The target was ribonuclease mitogillin from Aspergillus fumigatus.

Target sequence: ATWTCINQQLNPKTNKWEDKRLLYSQAKAESNSHHAPLSDGKTGSSYPHWFTNGYDGNGKLIKGRTPIKFGKADCDRPPKHSQNGMGKDDHYLLEFPTFPDGHDYKFDSKKPKEDPGPARVIYTYPNKVFCGIVAHQRGNQGDLRLCSH

Starting binder: MNKKELEKKADELADELIEKLAEELGFNKDSFSEEHRKDIKEVIREIFENKDKMSLKELKKLFLKLAKDYVFDPEVVKIFFKLVFKNVQ

Here is the predicted structure of the unmutated complex.
């Protein structure tokens, strides 16, 4: 499947925000998640790490938040995320950078980090069930929203 | 400043930055992961560890290098820079 993400990026030459339409392969994004270490923020880049989807670690929704619905039970259930995020009974969502060309993000690079771009593949801990592709509304940080497919 | 004071200062400024980013950029506060907060704190610690060893000009250059290395968005860098250097004195 092809996923379409709309993201605004700042053009450094004009200082204007420009809409970017980015096309992602589901197969390449799944490959990115399969190659990623099973880790919750313990890499040099801090990716992958917990994607909260508006919940706290006990599965309680943060006031005023609406979680993204991925349409899969494993992806939509409230999380259980212990203090270190790697508990034997933990289940939650991970985010990891994904790219139109499908290359693997250099997860262990720190100074400098590889630019993660605007998009993330979302999948489950511990079983790496694919949930979807999300992207930042603008820039590469801040609020994420589900891409269309 | 000793390690305890530095860590406390880094915690306080990181919390203040995330509040300012949420307010000024319209983001939900929980859109900034604990991992992003860790990166913010590392930049703050490095700047404050060097505040008595470097000129203000040198500290600003160090900040901009660190912001590049951690790949902060430009609009985040602007707010973060202002907060850090208000507090370096």
């Amino acid at each position: 499947a092809t996923w379409t993400c709309i993201n605004q990026q700042l053009n450094p030459k004009t200082n204007k925000w420009e809409d970017k339409r980015l096309l992602y392969s589901q197969a390449k994004a799944e490959s990115n998640s399969h190659h990623a270490p099973l880790s919750d923020g313990k890499t040099g880049s801090s990716y992958p790490h917990w994607f909260t989807n508006g919940y706290d670690g006990n599965g309680k929704l943060i006031k005023g938040r609406t979680p993204i619905k991925f349409g899969k039970a494993d992806c939509d259930r409230p999380p259980k995320h212990s203090q270190n995020g790697m508990g034997k009974d933990d289940h939650y969502l991970l985010e990891f950078p994904t790219f139109p060309d499908g290359h693997d993000y250099k997860f262990d690079s720190k100074k400098p980090k590889e630019d993660p771009g605007p998009a993330r593949v979302i999948y489950t801990y511990p079983n790496k069930v694919f949930c979807g592709i999300v992207a930042h509304q603008r820039g590469n940080q801040g609020d994420l929203r589900l891409c269309s497919h | 400043m000793n390690k305890k004071e530095l860590e406390k200062k880094a915690d306080e400024l990181a919390d203040e930055l995330i509040e300012k980013l949420a307010e000024e950029l319209g983001f939900n506060k929980d859109s900034f992961s604990e991992e992003h907060r860790k990166d913010i704190k590392e930049v703050i610690r490095e700047i404050f560890e060097n505040k008595d060893k470097m000129s203000l000009k040198e500290l600003k250059k160090l900040f901009l290098k660190l912001a590049k290395d951690y790949v902060f968005d430009p609009e985040v860098v602007k707010i973060f820079f202002k907060l850090v250097f208000k507090n370096v004195q």

All structures and binding effects described here were computed, not measured.

The first mutant, N to S at position 28, S to E at 31 and E to T at 34, likely favored complex formation relative to the starting binder. S28 kept the hydrogen bonds to target D143. Position 31 left D143 to bond with target T52 and N53, and T34 gained a bond to the backbone of target W50. These added bonds may have helped, though no substitution was tested alone. The mutant became the reference, the design on which further substitutions were made and judged.

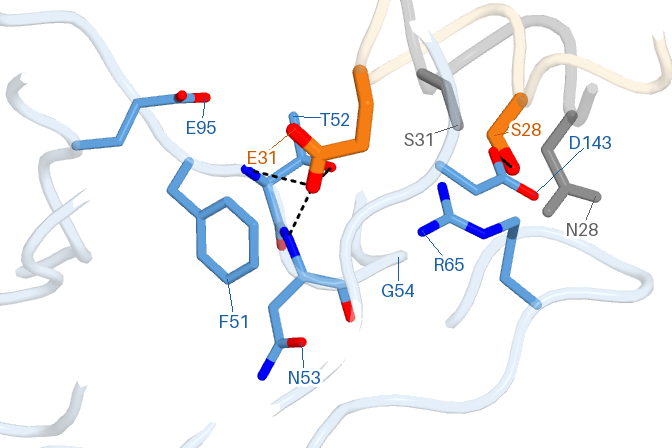
S to E at 31 and N to S at 28 near target T52, N53 and D143, with old side chains gray, new ones orange and target residues blue. Dashes in these pictures mark polar contacts in a single prediction; a bond that most other predictions lack is treated as absent in the text.

With F to W at position 27, I to Y at 40 and V to Y at 71, the binder was predicted to underperform the reference. W27 and Y40 reached target Q141, and Y71 bonded to the backbone of target K113 and D115. Binder S28 and T34 lost hydrogen bonds, however, which perhaps outweighed those gains.

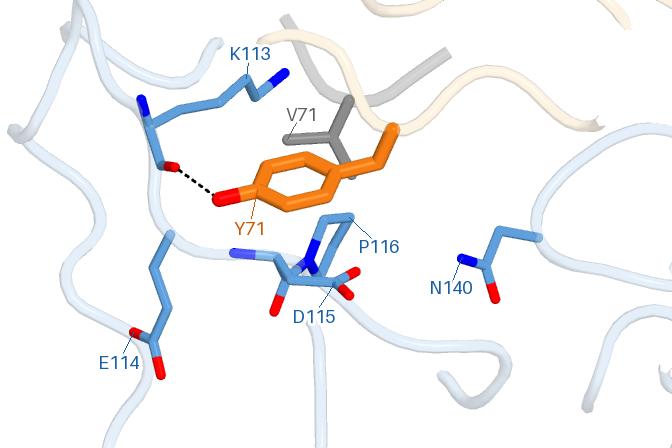
V to Y at 71 beside target K113 to P116.

D to G at position 30, E to Q at 35 and D to T at 73 yielded a far looser predicted binder, with no reliable placement on the target. D30 and E35 had formed salt bridges with target R65 and R120, so removing their charges was a plausible cause.

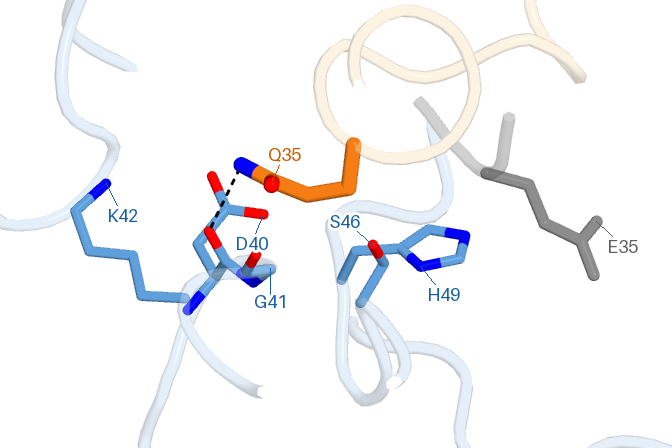
E to Q at 35 near target S46 and H49, with the old binder overlaid on the new pose.

S to T at position 28, H to I at 36 and K to H at 38 seemed to hurt modelled binding. T28 still bonded to target D143 and H38 reached target S46, but nonpolar I36 could not keep the hydrogen bond to target Q141. Binder D30 also lost its salt bridge with target R65.

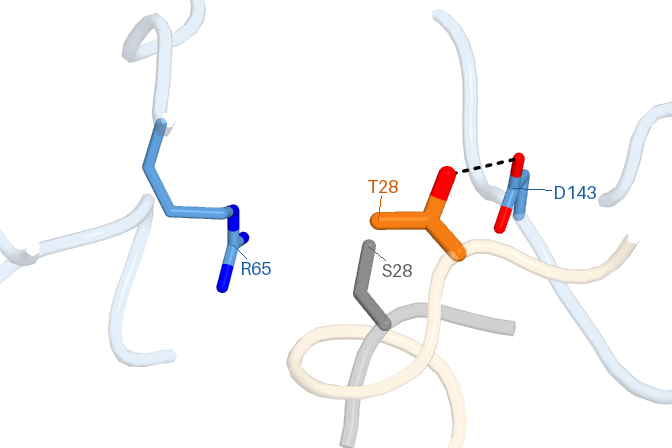
S to T at 28 beside target R65 and D143.

F to W at position 27, S to N at 28 and E to D at 31 was predicted to disfavor complex formation. The shorter D31 gave up the bonds to target T52 and N53 and paired with target R65, while binder D30 lost its own bridge to that arginine. The neighboring acids may have competed for one partner.

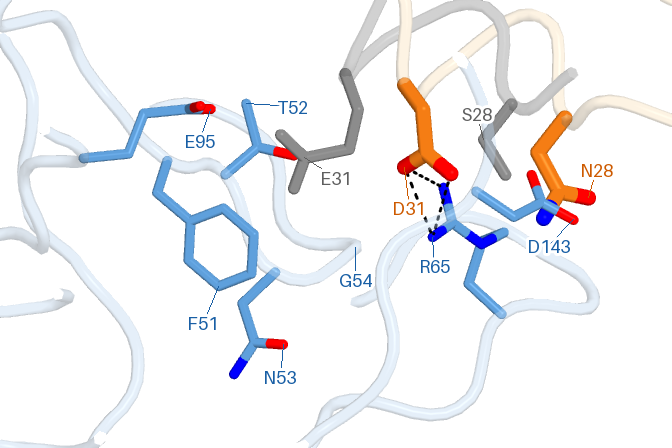
E to D at 31 and S to N at 28 near target T52, R65 and D143.

With S to N at position 28, D to N at 39 and F to Y at 81, predicted binding fell far below the reference, and no dependable pose emerged. Neutral N39 could not retain the salt bridge with target K113, a possible explanation. Position 81 had made no steady target contact.

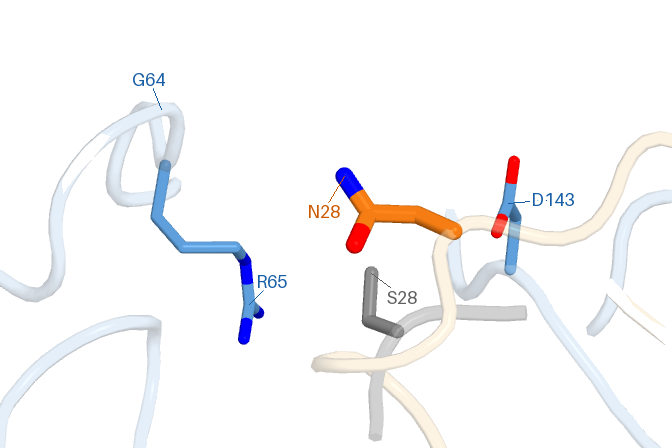
S to N at 28 near target R65 and D143.

S to A at position 28, H to Y at 36 and V to T at 71 yielded a binder computed to be about equivalent to the reference, which was retained. Side-chain hydrogen bonds to target D143 and Q141 disappeared, but A28 still held D143 through its backbone, and T71 lay against the same residues as the similarly shaped valine.

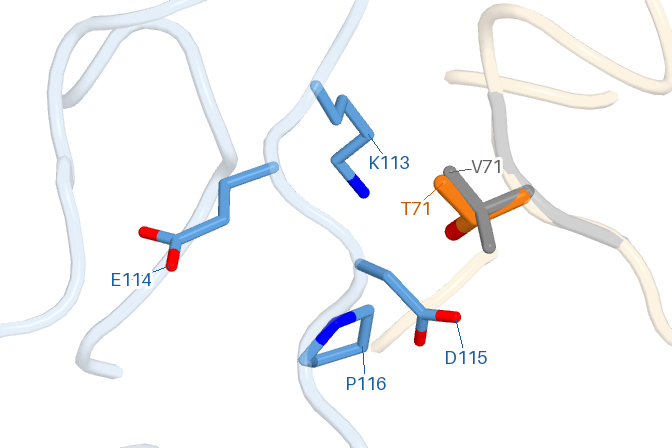
V to T at 71 beside target K113 to P116.

F to W at position 27, V to Y at 71 and D to N at 73 seemed to help predicted binding slightly, and all three were carried forward. The larger W27 covered target Q141 as well as G142. Y71 bonded to the target backbone at K113 and D115, and N73 did so at R138 and N140. The same aromatic pair had fared worse alongside Y40, suggesting that Y40 had been harmful, N73 was helpful, or both.

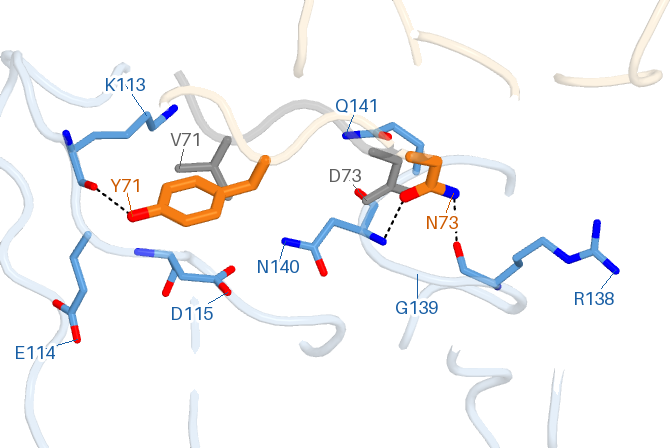
V to Y at 71 and D to N at 73 near target K113, D115 and R138 to Q141.

E to H at position 31, T to L at 34 and H to L at 36 likely disfavored complex formation. E31, by now paired with target R65, was replaced by a histidine lying against target P67, I68 and L144. L34 touched target W50 without threonine's hydrogen bond. Trading these polar links for packing may have been the cost.

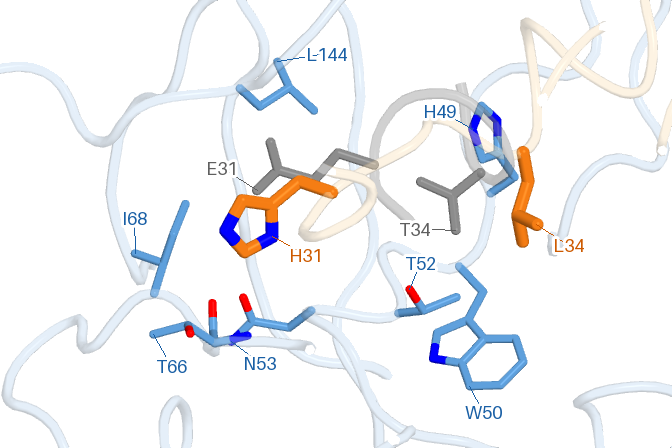
E to H at 31 and T to L at 34 near target W50, I68 and L144, with the old binder overlaid on the new pose.

With E to H at position 35, N to S at 73 and E to T at 75, the binder was expected to fall far short of the reference, and its position was uncertain. E35 had bonded to target Y47, H136 and R120, making its loss a stronger suspect than that of E75, which only grazed the target. Losing N73's bonds to the target backbone may also have mattered.

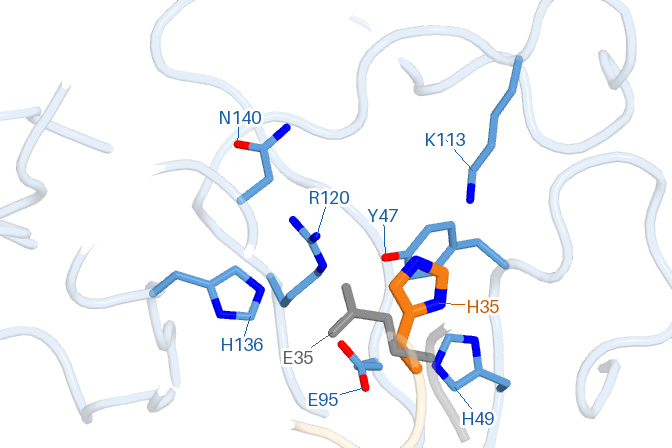
E to H at 35 near target Y47, R120 and H136.

D to Y at position 30, Y to H at 71 and F to N at 72 gave a much weaker predicted binder that could not be placed reliably. The substitutions removed an acid paired with target R65 and the side chains resting on target K113 to P116 and Q141, so the damage could not be assigned to one site.

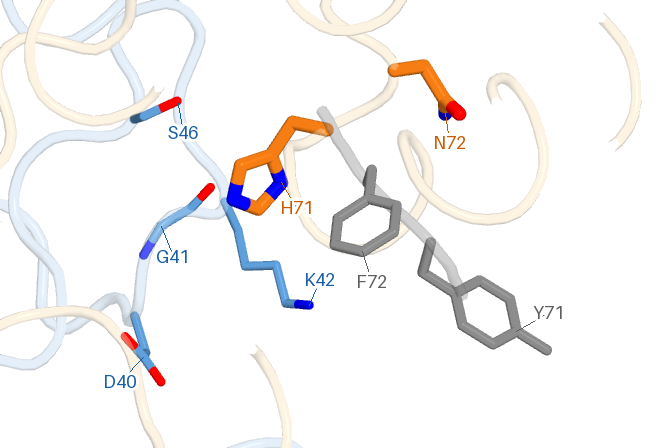
Y to H at 71 and F to N at 72 with target D40 to K42 and S46, the old binder overlaid on the new pose.

W to H at position 27, made alone, seemed to hurt modelled binding severely and left no trustworthy pose. Both phenylalanine and tryptophan had rested on target G142, where the lack of a side chain leaves the backbone accessible. Histidine was probably too small or too polar for that role.

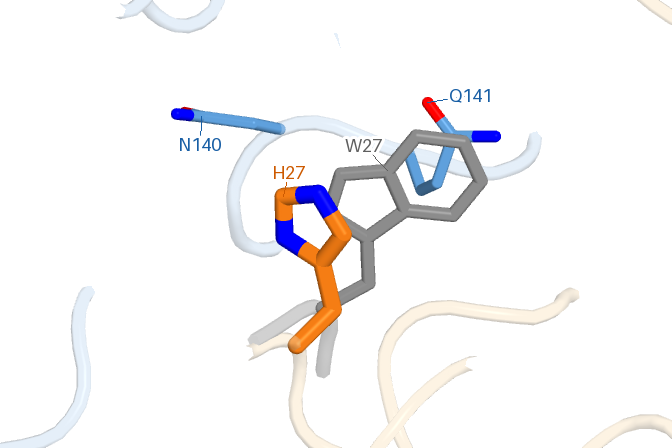
W to H at 27 with target N140 and Q141, the old binder overlaid on the new pose.

K to H at position 38 likely favored complex formation slightly, and it entered the reference. Lysine's hydrogen bond to the backbone of target G41 gave way to a ring against target S46, apparently a somewhat better fit. The earlier setback involving H38 therefore probably came from T28 or I36, although the background differed.

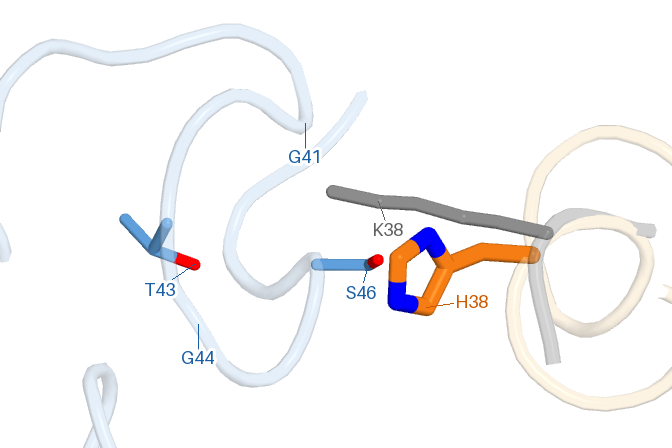
K to H at 38 beside target G41 and S46.

With S to R at position 33, H to N at 36 and F to K at 81, the binder was predicted to outbind the reference slightly and replaced it. N36 hydrogen-bonded to target Q141, which H36 had only touched in the preceding reference. That was the most direct explanation, since neither R33 nor K81 made steady target contact, but indirect effects remained possible.

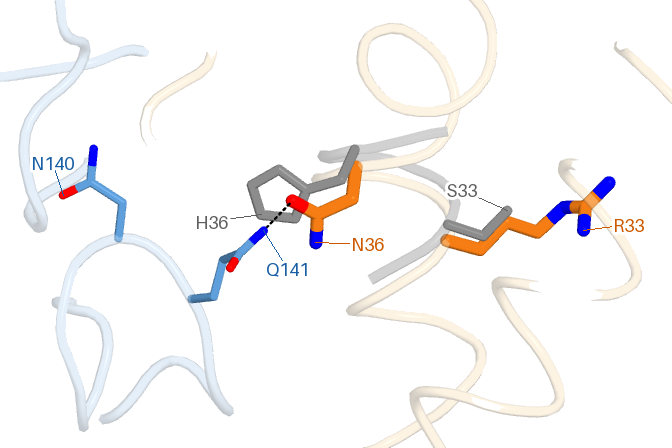
H to N at 36 and S to R at 33, with target N140 and Q141.

S to N at position 28, N to H at 36 and N to D at 73 yielded predicted binding on a par with the reference and were not kept. All three restored starting residues. H36 lost the bond to target Q141, but N28 still held target R65 and D143, and D73 bonded to target N140 and Q141, perhaps compensating.

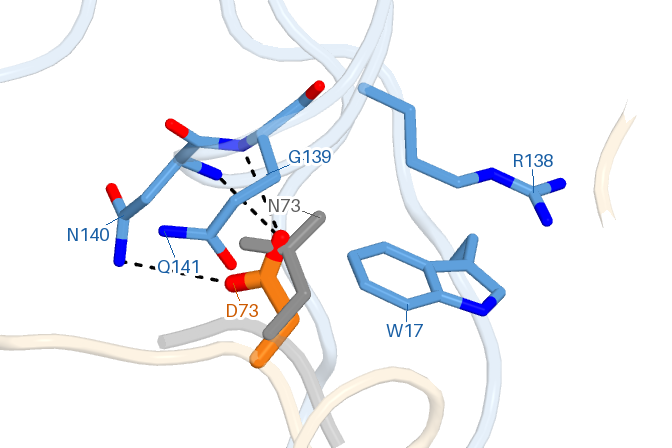
N to D at 73 beside target R138 to Q141.

E to D at position 31, H to Y at 38 and N to D at 73 seemed to hurt computed binding greatly. D31 kept the bridge to target R65 but no longer reached target L144, while the bulkier Y38 spread over target G41, S46 and H49. Binder S28 and D30 also lost hydrogen bonds. As D73 had just been tolerated, D31 or Y38 was the likelier cause.

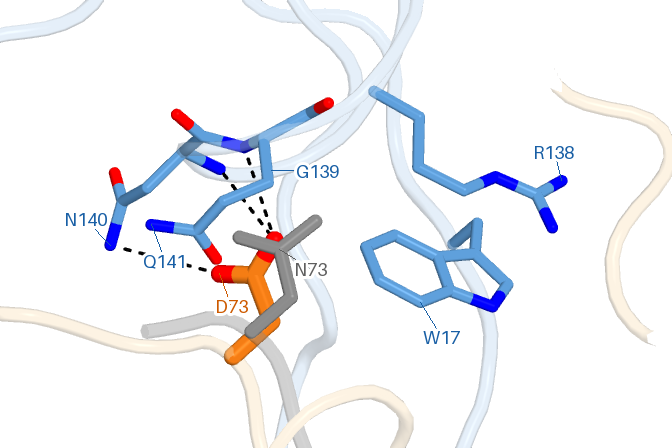
N to D at 73 with target W17, N140 and Q141.

S to H at position 28, E to S at 35 and D to Y at 39 was predicted to strongly disfavor complex formation. The short S35 retained target Y47 but lost H49, H136 and R120. Y39 touched target K113 without a salt bridge, and H28 bonded to target D143 only through its backbone. Lost charge pairing was again a plausible cause.

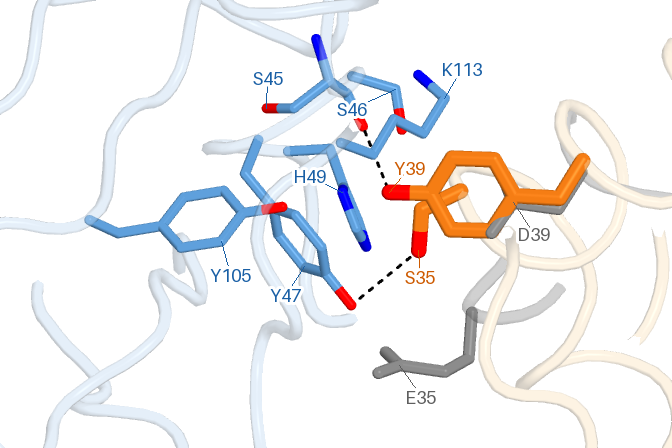
E to S at 35 and D to Y at 39 near target Y47, H49 and K113, with the old binder overlaid on the new pose.

The best design was the reference that introduced R33, N36 and K81, and it was predicted to bind far better than the starting binder. It also carried W27, S28, E31, T34, H38, Y71 and N73.

Final binder: MNKKELEKKADELADELIEKLAEELGWSKDEFRTENRHDIKEVIREIFENKDKMSLKELKKLFLKLAKDYYFNPEVVKIFKKLVFKNVQ

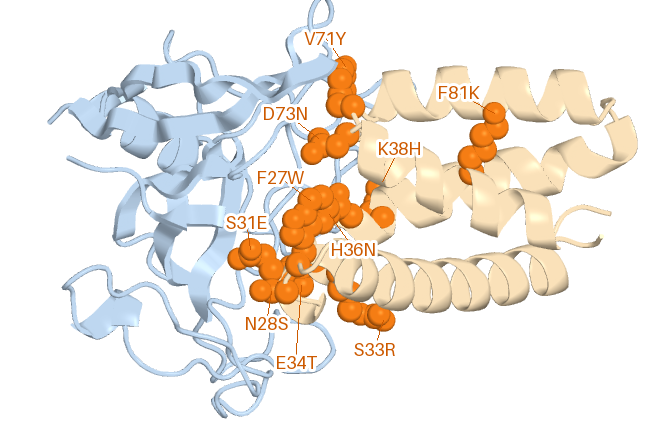
The final complex, with the target pale blue, the binder pale orange and side chains that differ from the start as orange spheres.

Overall, the predictions favored binder acids facing the target's basic residues: D30 and E31 at R65, E35 at R120 and D39 at K113. Glutamate's length appeared useful at 31 and 35, where it also reached hydrogen-bond partners. A large aromatic at binder position 27, against target Q141 and G142, had the clearest support from a single substitution. Smaller predicted gains came with H38 against target S46, and with combinations that placed Y71 along the backbone of target K113 to D115 or N36 at target Q141. Binder positions 28 and 73 were more permissive, accepting serine, alanine or asparagine at the former and asparagine or aspartate at the latter.

The predictions argued against histidine at 27 and, on evidence from combined substitutions only, against shortening E31 or removing the acid at 30, 35 or 39. New packing generally did not make up for lost salt bridges.